Student: The target is the UPF0102 protein EDC23_1882 from Pseudomonadota, or possibly one domain of it, and the binder is a 69-residue minibinder.

Target: MWAGLGRKQRGSRAEQLARRYLEQQGLRFEQANFRCRRGEIDLIMRDKDTLVFVEVRYRNNSRYGSAAETVDRHKQKKLITTALFYLQNKPQLTRLASRFDVVAITGDSDSPHIDWHPNAIQAQDLTS

Starting binder: LIIRMPGGIGSFPDLVQLYVSMDPNVPKEIMREVIETYLEFRKPGLSEEEKDALRARMRELFAAYIASQ

What is the site like?

Tutor: It spans a helical face, including target residues I80, L84 and F85, and neighboring strands and loops around S98 and the C-terminal tail. However believable they seem, all the structures and binding effects here are computed, not measured.

Student: In the first round, does I9V hurt binding?

Tutor: No, predicted binding is essentially unchanged. In this binder loop, valine rests against target A97 just as isoleucine does, so the extra carbon seems dispensable. The starting design remains the running best.

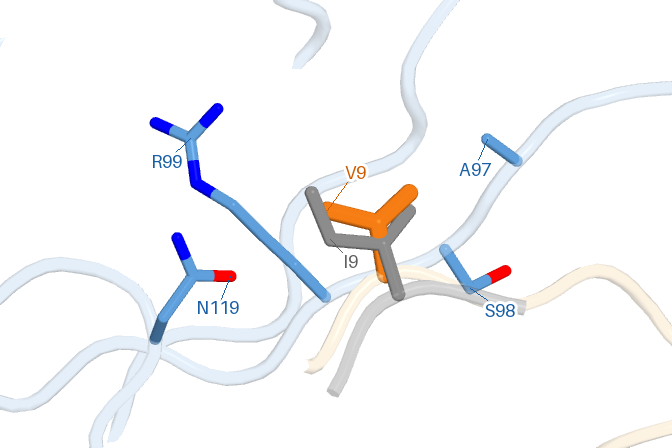
I9V near target A97, S98 and R99, with the old side chain gray, the new one orange and target residues blue. In every panel, a dashed line is a polar contact in that particular model; a bond that most other predictions lack is treated as absent in the text.

Student: Real talk, are F12L, D52N, R59V and I66L together bad news?

Tutor: Yes, predicted binding suffers. In binder helix 1, the smaller L12 loses target L84. In helix 3, N52 gives up the salt bridge to target R95, V59 loses target P91 and a hydrogen bond to Q88, and L66 keeps target F85. New contacts from the binder's loop apparently don't compensate, but no single swap can be blamed.

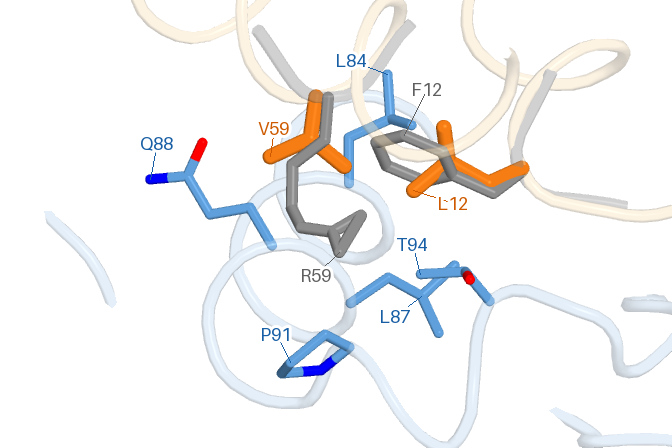
F12L and R59V with target L84, L87, Q88, P91 and T94.

Student: Assess whether I9M damages binding to the target.

Tutor: It doesn't; modelled binding holds steady. The longer methionine keeps target A97 and also reaches T50 and R99. Touching more of the target brings no clear benefit here, so isoleucine stays.

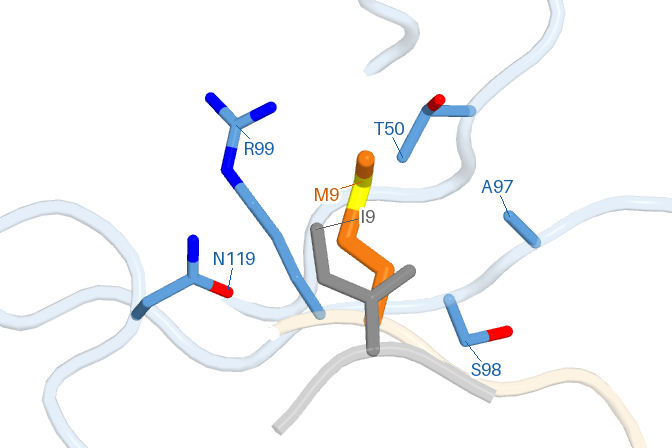
I9M beside target T50, A97 and R99.

Student: If I9V, L15P, D52P and R59S went in, would the complex be more or less stable?

Tutor: Far less stable, by prediction, and the binder can't be placed reliably. In the running best, L15, D52 and R59 meet target L84, R95 and Q88, respectively. Proline lacks the backbone hydrogen a helix needs, so putting it in helices 1 and 3 may disrupt the fold, though the effects aren't separated.

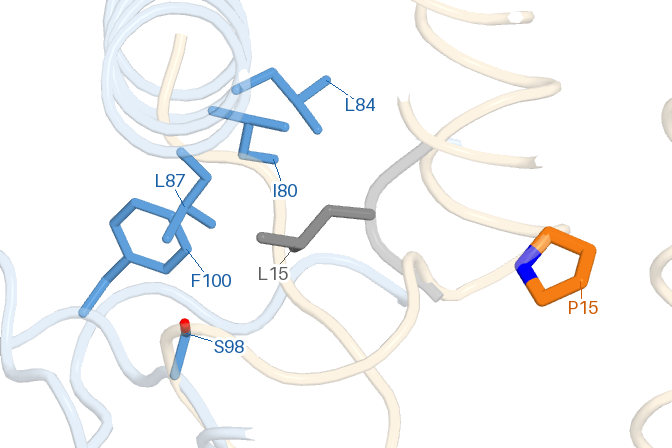
L15P, laid onto the earlier design's pose, near target I80, L84 and F100.

Student: Does L15S alone hurt binding?

Tutor: Yes, it hurts predicted binding badly. Leucine in binder helix 1 lies against target L84, whereas the serine variant has no dependable bound arrangement. A small polar side chain probably leaves this hydrophobic patch unfilled.

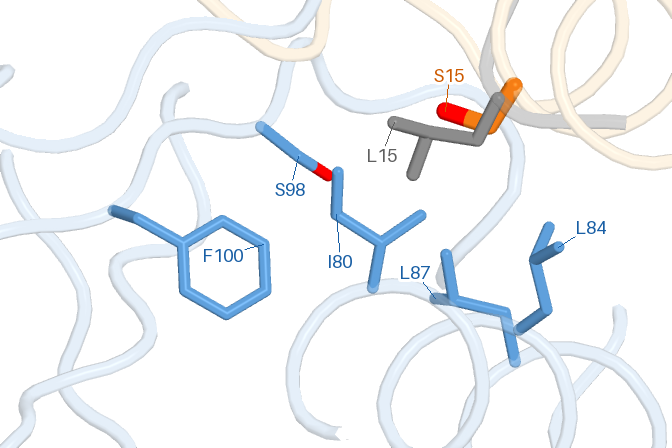
L15S with target I80, L84, L87 and F100.

Student: Is Q17L bad news for binding?

Tutor: No, good news: predicted binding rises. Glutamine at this helix 1 position has no lasting target contact, but leucine meets L126 in the target's tail, plausibly shielding both nonpolar side chains from water. Nearby contacts shift too: binder L15 gains target F100, and binder L18 trades target A123 for I80. Q17L joins the running best.

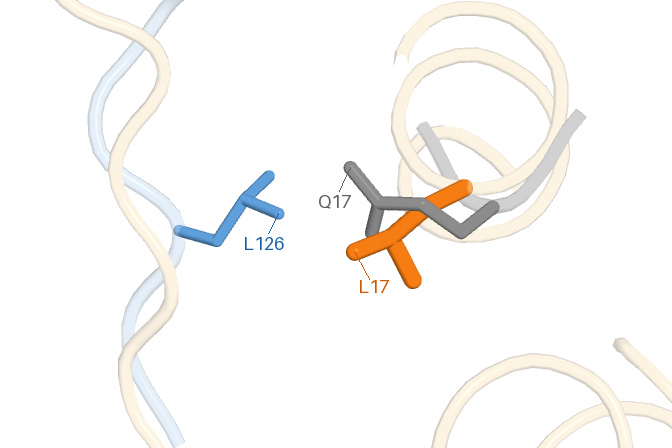
Q17L beside target L126.

Student: Assess whether I9N damages binding.

Tutor: It does; computed binding suffers. In the running best, I9 leans on target R99. Asparagine touches target A97 instead, and binder R55 loses a hydrogen bond to the backbone of target T94. Since valine and methionine are tolerated, this loop position seems to prefer a nonpolar side chain.

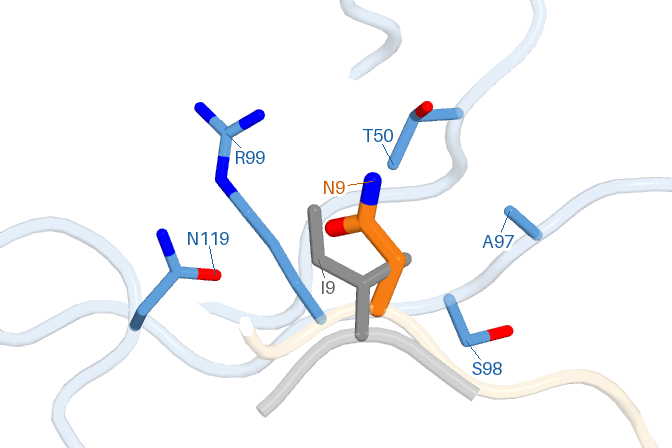
I9N near target A97, S98 and R99.

Student: With R4H, would the complex be more or less stable?

Tutor: About equally stable in the prediction. Arginine in the binder's loop forms a salt bridge with target D125, while histidine has no regular partner. That bridge seems to add little, as is common when water competes for the charges. R4 stays.

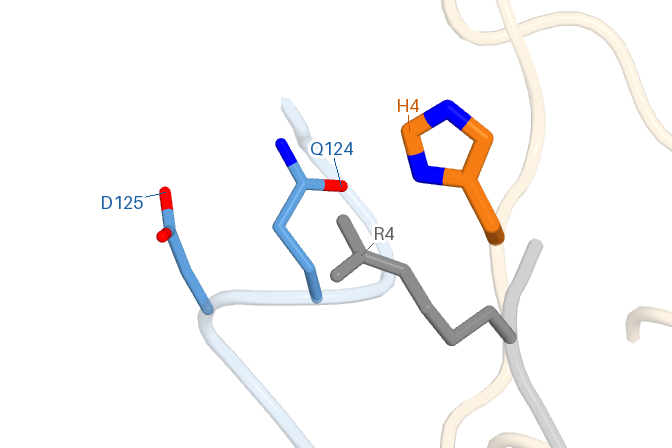
R4H near target Q124 and D125.

Student: Does I2Y hurt binding?

Tutor: No, expected binding hardly changes. Isoleucine in the binder's strand only grazes target L126 and T127, and tyrosine makes no persistent contact. There seems little to lose, and the swap isn't kept.

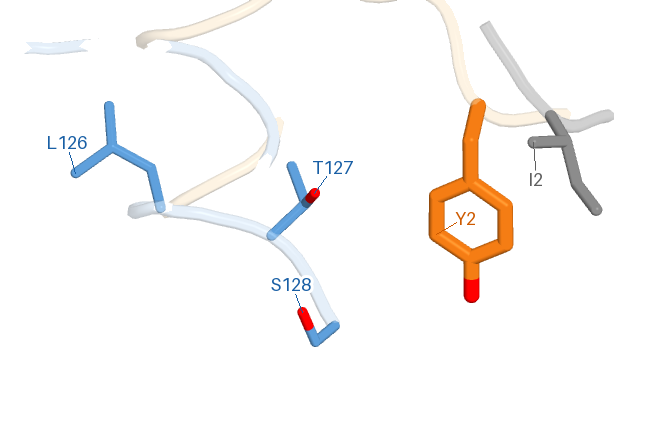
I2Y alongside target L126, T127 and S128.

Student: Real talk, is Y19L bad news?

Tutor: No, predicted binding rises, and Y19L enters the running best. Both side chains reach from helix 1 to target K77, T81 and L84. Binder V16 now meets target L84 and binder M22 meets target Q76, although helix 3 loses hydrogen bonds. Perhaps removing the bulky ring lets helix 1 settle more comfortably against the target's helix.

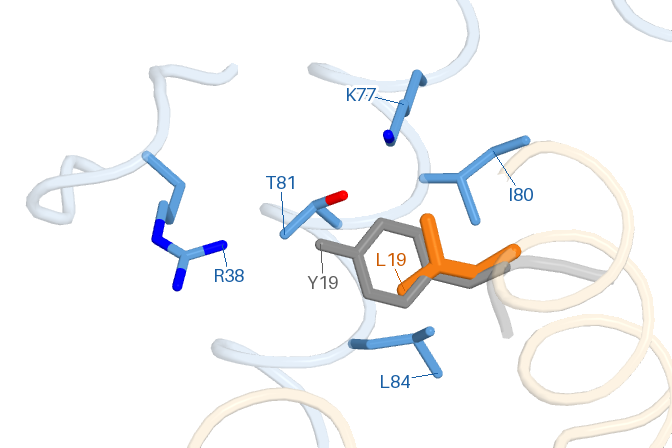
Y19L with target K77, I80, T81 and L84.

Student: Assess whether R4L, G10S, M22I and I66K together damage binding.

Tutor: They do; predicted binding suffers greatly. In the binder's loop, position 4 is unengaged before and after, and S10 keeps the backbone hydrogen bond to target S98. In helix 1, I22 holds target K77 but exchanges R73 and Q76 for L126. In helix 3, K66 keeps target F85, loses R38 and hydrogen-bonds to Q88. Branching at 22 or charge at 66 might be costly, but the contacts don't explain so large a drop.

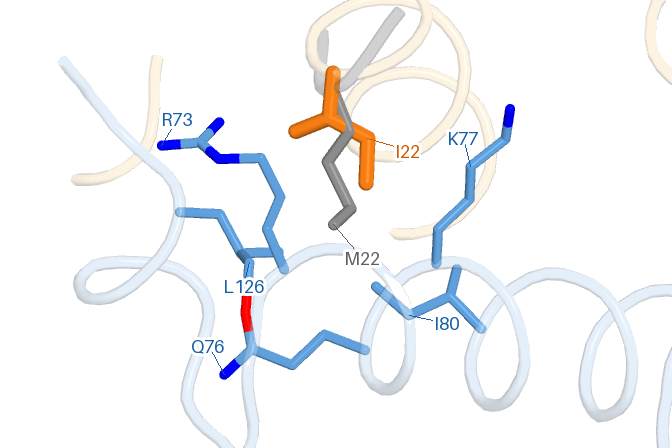
M22I among target R73, Q76, K77 and L126.

Student: If R55H went in, would the complex be more or less stable?

Tutor: About equally stable, as modelled. Histidine in helix 3 preserves the contacts with target T94 and R95 and removes a positive charge near R95, which gains a salt bridge with binder E48. That sounds favorable, yet no clear gain follows, so R55 stays.

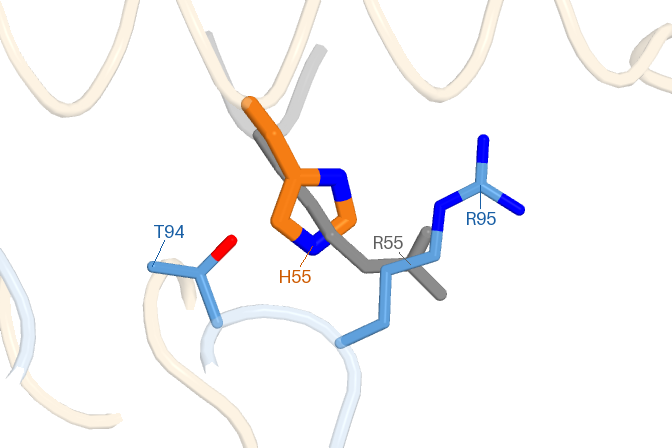
R55H beside target T94 and R95.

Student: Does I66M hurt binding?

Tutor: No, predicted binding is much the same. Both residues reach target R38 and F85 from helix 3, and methionine adds T81. Either hydrophobic side chain seems adequate, and isoleucine remains.

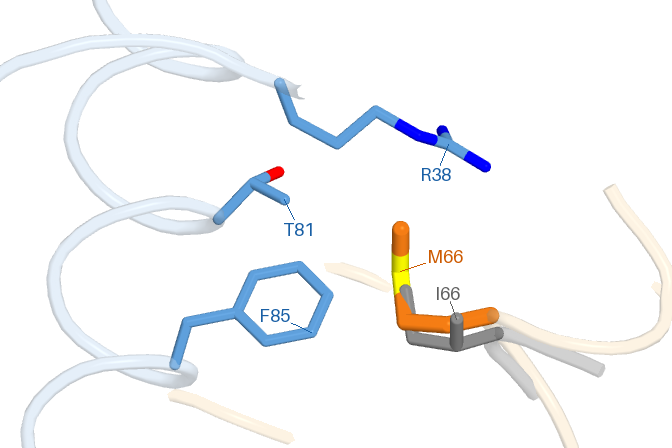
I66M with target R38, T81 and F85.

Student: Are G7A, L15F, V16I and M22R together bad news?

Tutor: No, the prediction is neutral news. Binder position 7 still skims target Q122, and position 16 still meets target L84. F15 keeps target F100 while trading L84 for S98. R22 loses target K77 and brings a like charge near R73, but hydrogen-bonds to Q76. Gains and losses may cancel, though position 15 appears to accept another large hydrophobic residue in this company. None is carried forward.

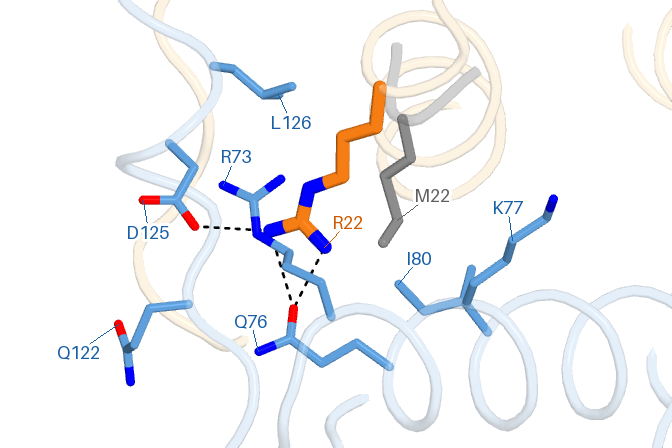
M22R near target R73, Q76 and K77.

Student: Assess whether L18V damages binding.

Tutor: It doesn't; computed binding is stable. Leucine in helix 1 sits against target I80, which the shorter valine scarcely reaches. That contact seems to tolerate loosening, and the running best is unchanged.

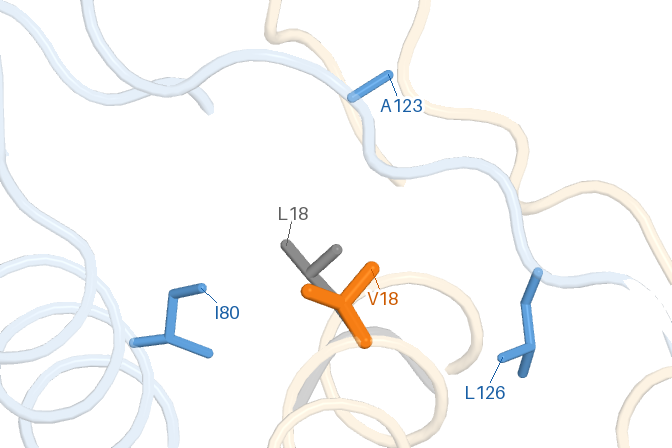
L18V with target I80, A123 and L126.

Student: Would F12W make the complex more or less stable?

Tutor: Less stable, by prediction. Tryptophan meets the same target residues as phenylalanine, L84, L87 and T94, but binder R55 loses target T94 and binder R59 loses target Q88. The larger ring may nudge helix 3 away, so F12 stays.

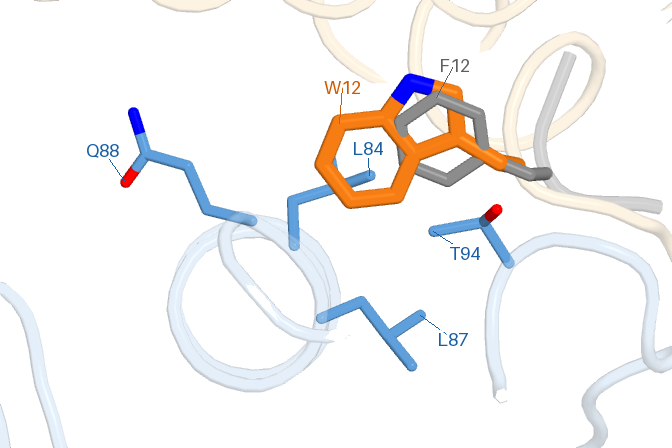
F12W among target L84, L87, Q88 and T94.

Student: Does Q69R hurt binding?

Tutor: No, modelled binding is essentially unchanged. At the binder's C-terminus, either residue merely brushes target R38, probably too loosely for the added charge to matter. Glutamine remains.

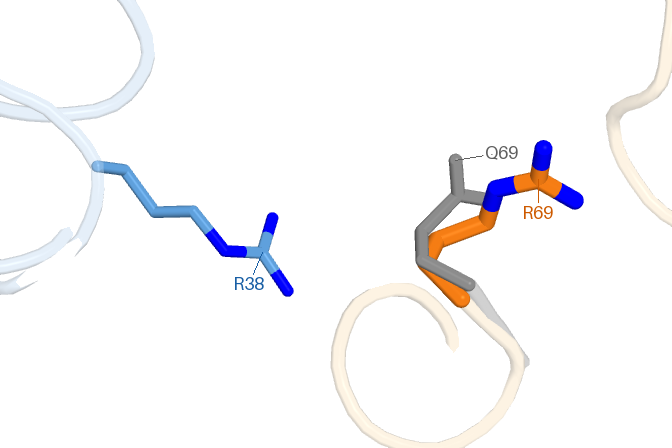
Q69R near target R38.

Student: Real talk, are G10F, L19A, E36D and A67D together bad news?

Tutor: No, good news: predicted binding rises, and all four enter the running best. Binder F10 keeps glycine's backbone hydrogen bond to target S98 and adds a ring against target F100, I121 and A123. Binder A19 only skims the target helix that leucine rests on. Positions 36 and 67, in binder helices 2 and 3, have no steady partner before or after.

The binder's strand also pairs backbone to backbone with the target's tail, L1 with target S128 and I3 with target L126, while helix 3 loses some packing against target Q88. Covering a hydrophobic patch with F10 is an appealing explanation, but no swap is tested alone.

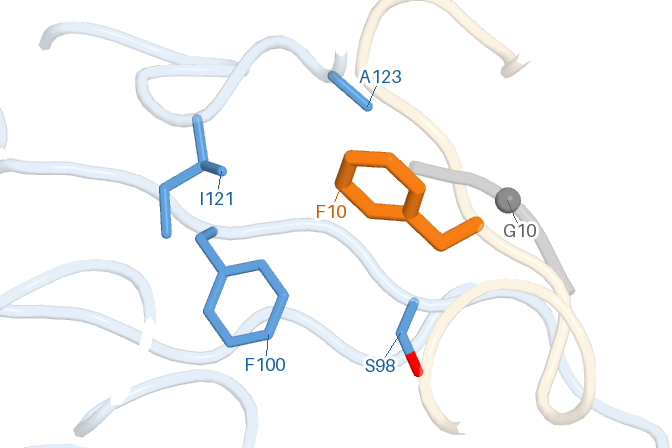
G10F with target S98, F100, I121 and A123.

Student: Assess whether S21A damages binding.

Tutor: It doesn't; predicted binding holds. Serine and alanine both touch target L126 from helix 1, suggesting the hydroxyl contributes little. S21 stays.

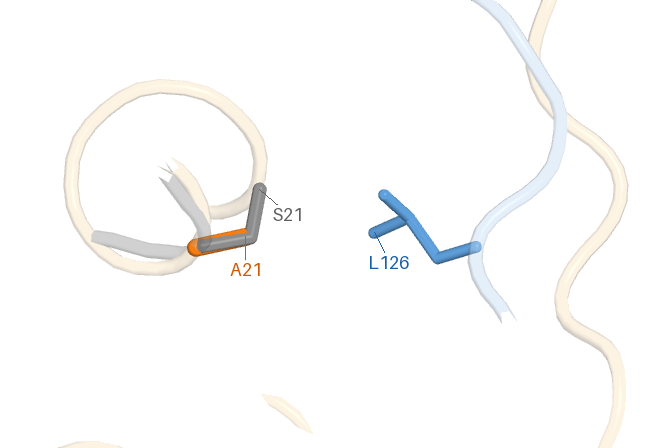
S21A beside target L126.

Student: Which design comes out best overall?

Tutor: The one carrying G10F, Q17L, Y19A, E36D and A67D relative to the start. Its predicted binding is far better than the starting design's, and its interface is modelled with confidence.

Its sequence is: LIIRMPGGIFSFPDLVLLAVSMDPNVPKEIMREVIDTYLEFRKPGLSEEEKDALRARMRELFAAYIDSQ

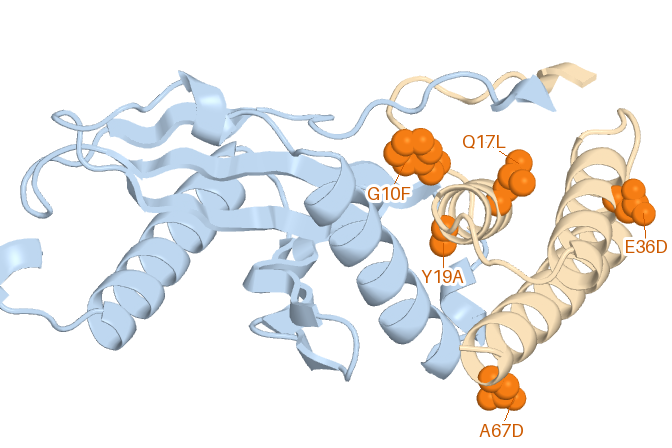
The whole final complex, with the target pale blue, the binder pale orange and side chains that differ from the start as orange spheres.

Student: So what does this target want from a binder?

Tutor: The predictions favor a hydrophobic face on binder helix 1: F12 against target L84, L87 and T94, a large nonpolar residue at 15 against target I80, L84 and F100, and leucine at 17 against target L126. At binder position 19, they favor something smaller than tyrosine.

In the binder's loop, they favor a nonpolar residue at 9 and, with support only from a combined swap, phenylalanine at 10. Backbone hydrogen bonds to target S98 and the tail hold this end. On helix 3, the best design keeps D52 opposite target R95, R59 at target Q88, and F62 and I66 on target F85.

The swaps to avoid are serine at 15, asparagine at 9 and tryptophan at 12, each of which lowers predicted binding alone. Combinations that put prolines in the helices, trim F12 along with the helix 3 contacts, or join R4L, G10S, M22I and I66K also fare poorly, though the share of each swap is unresolved.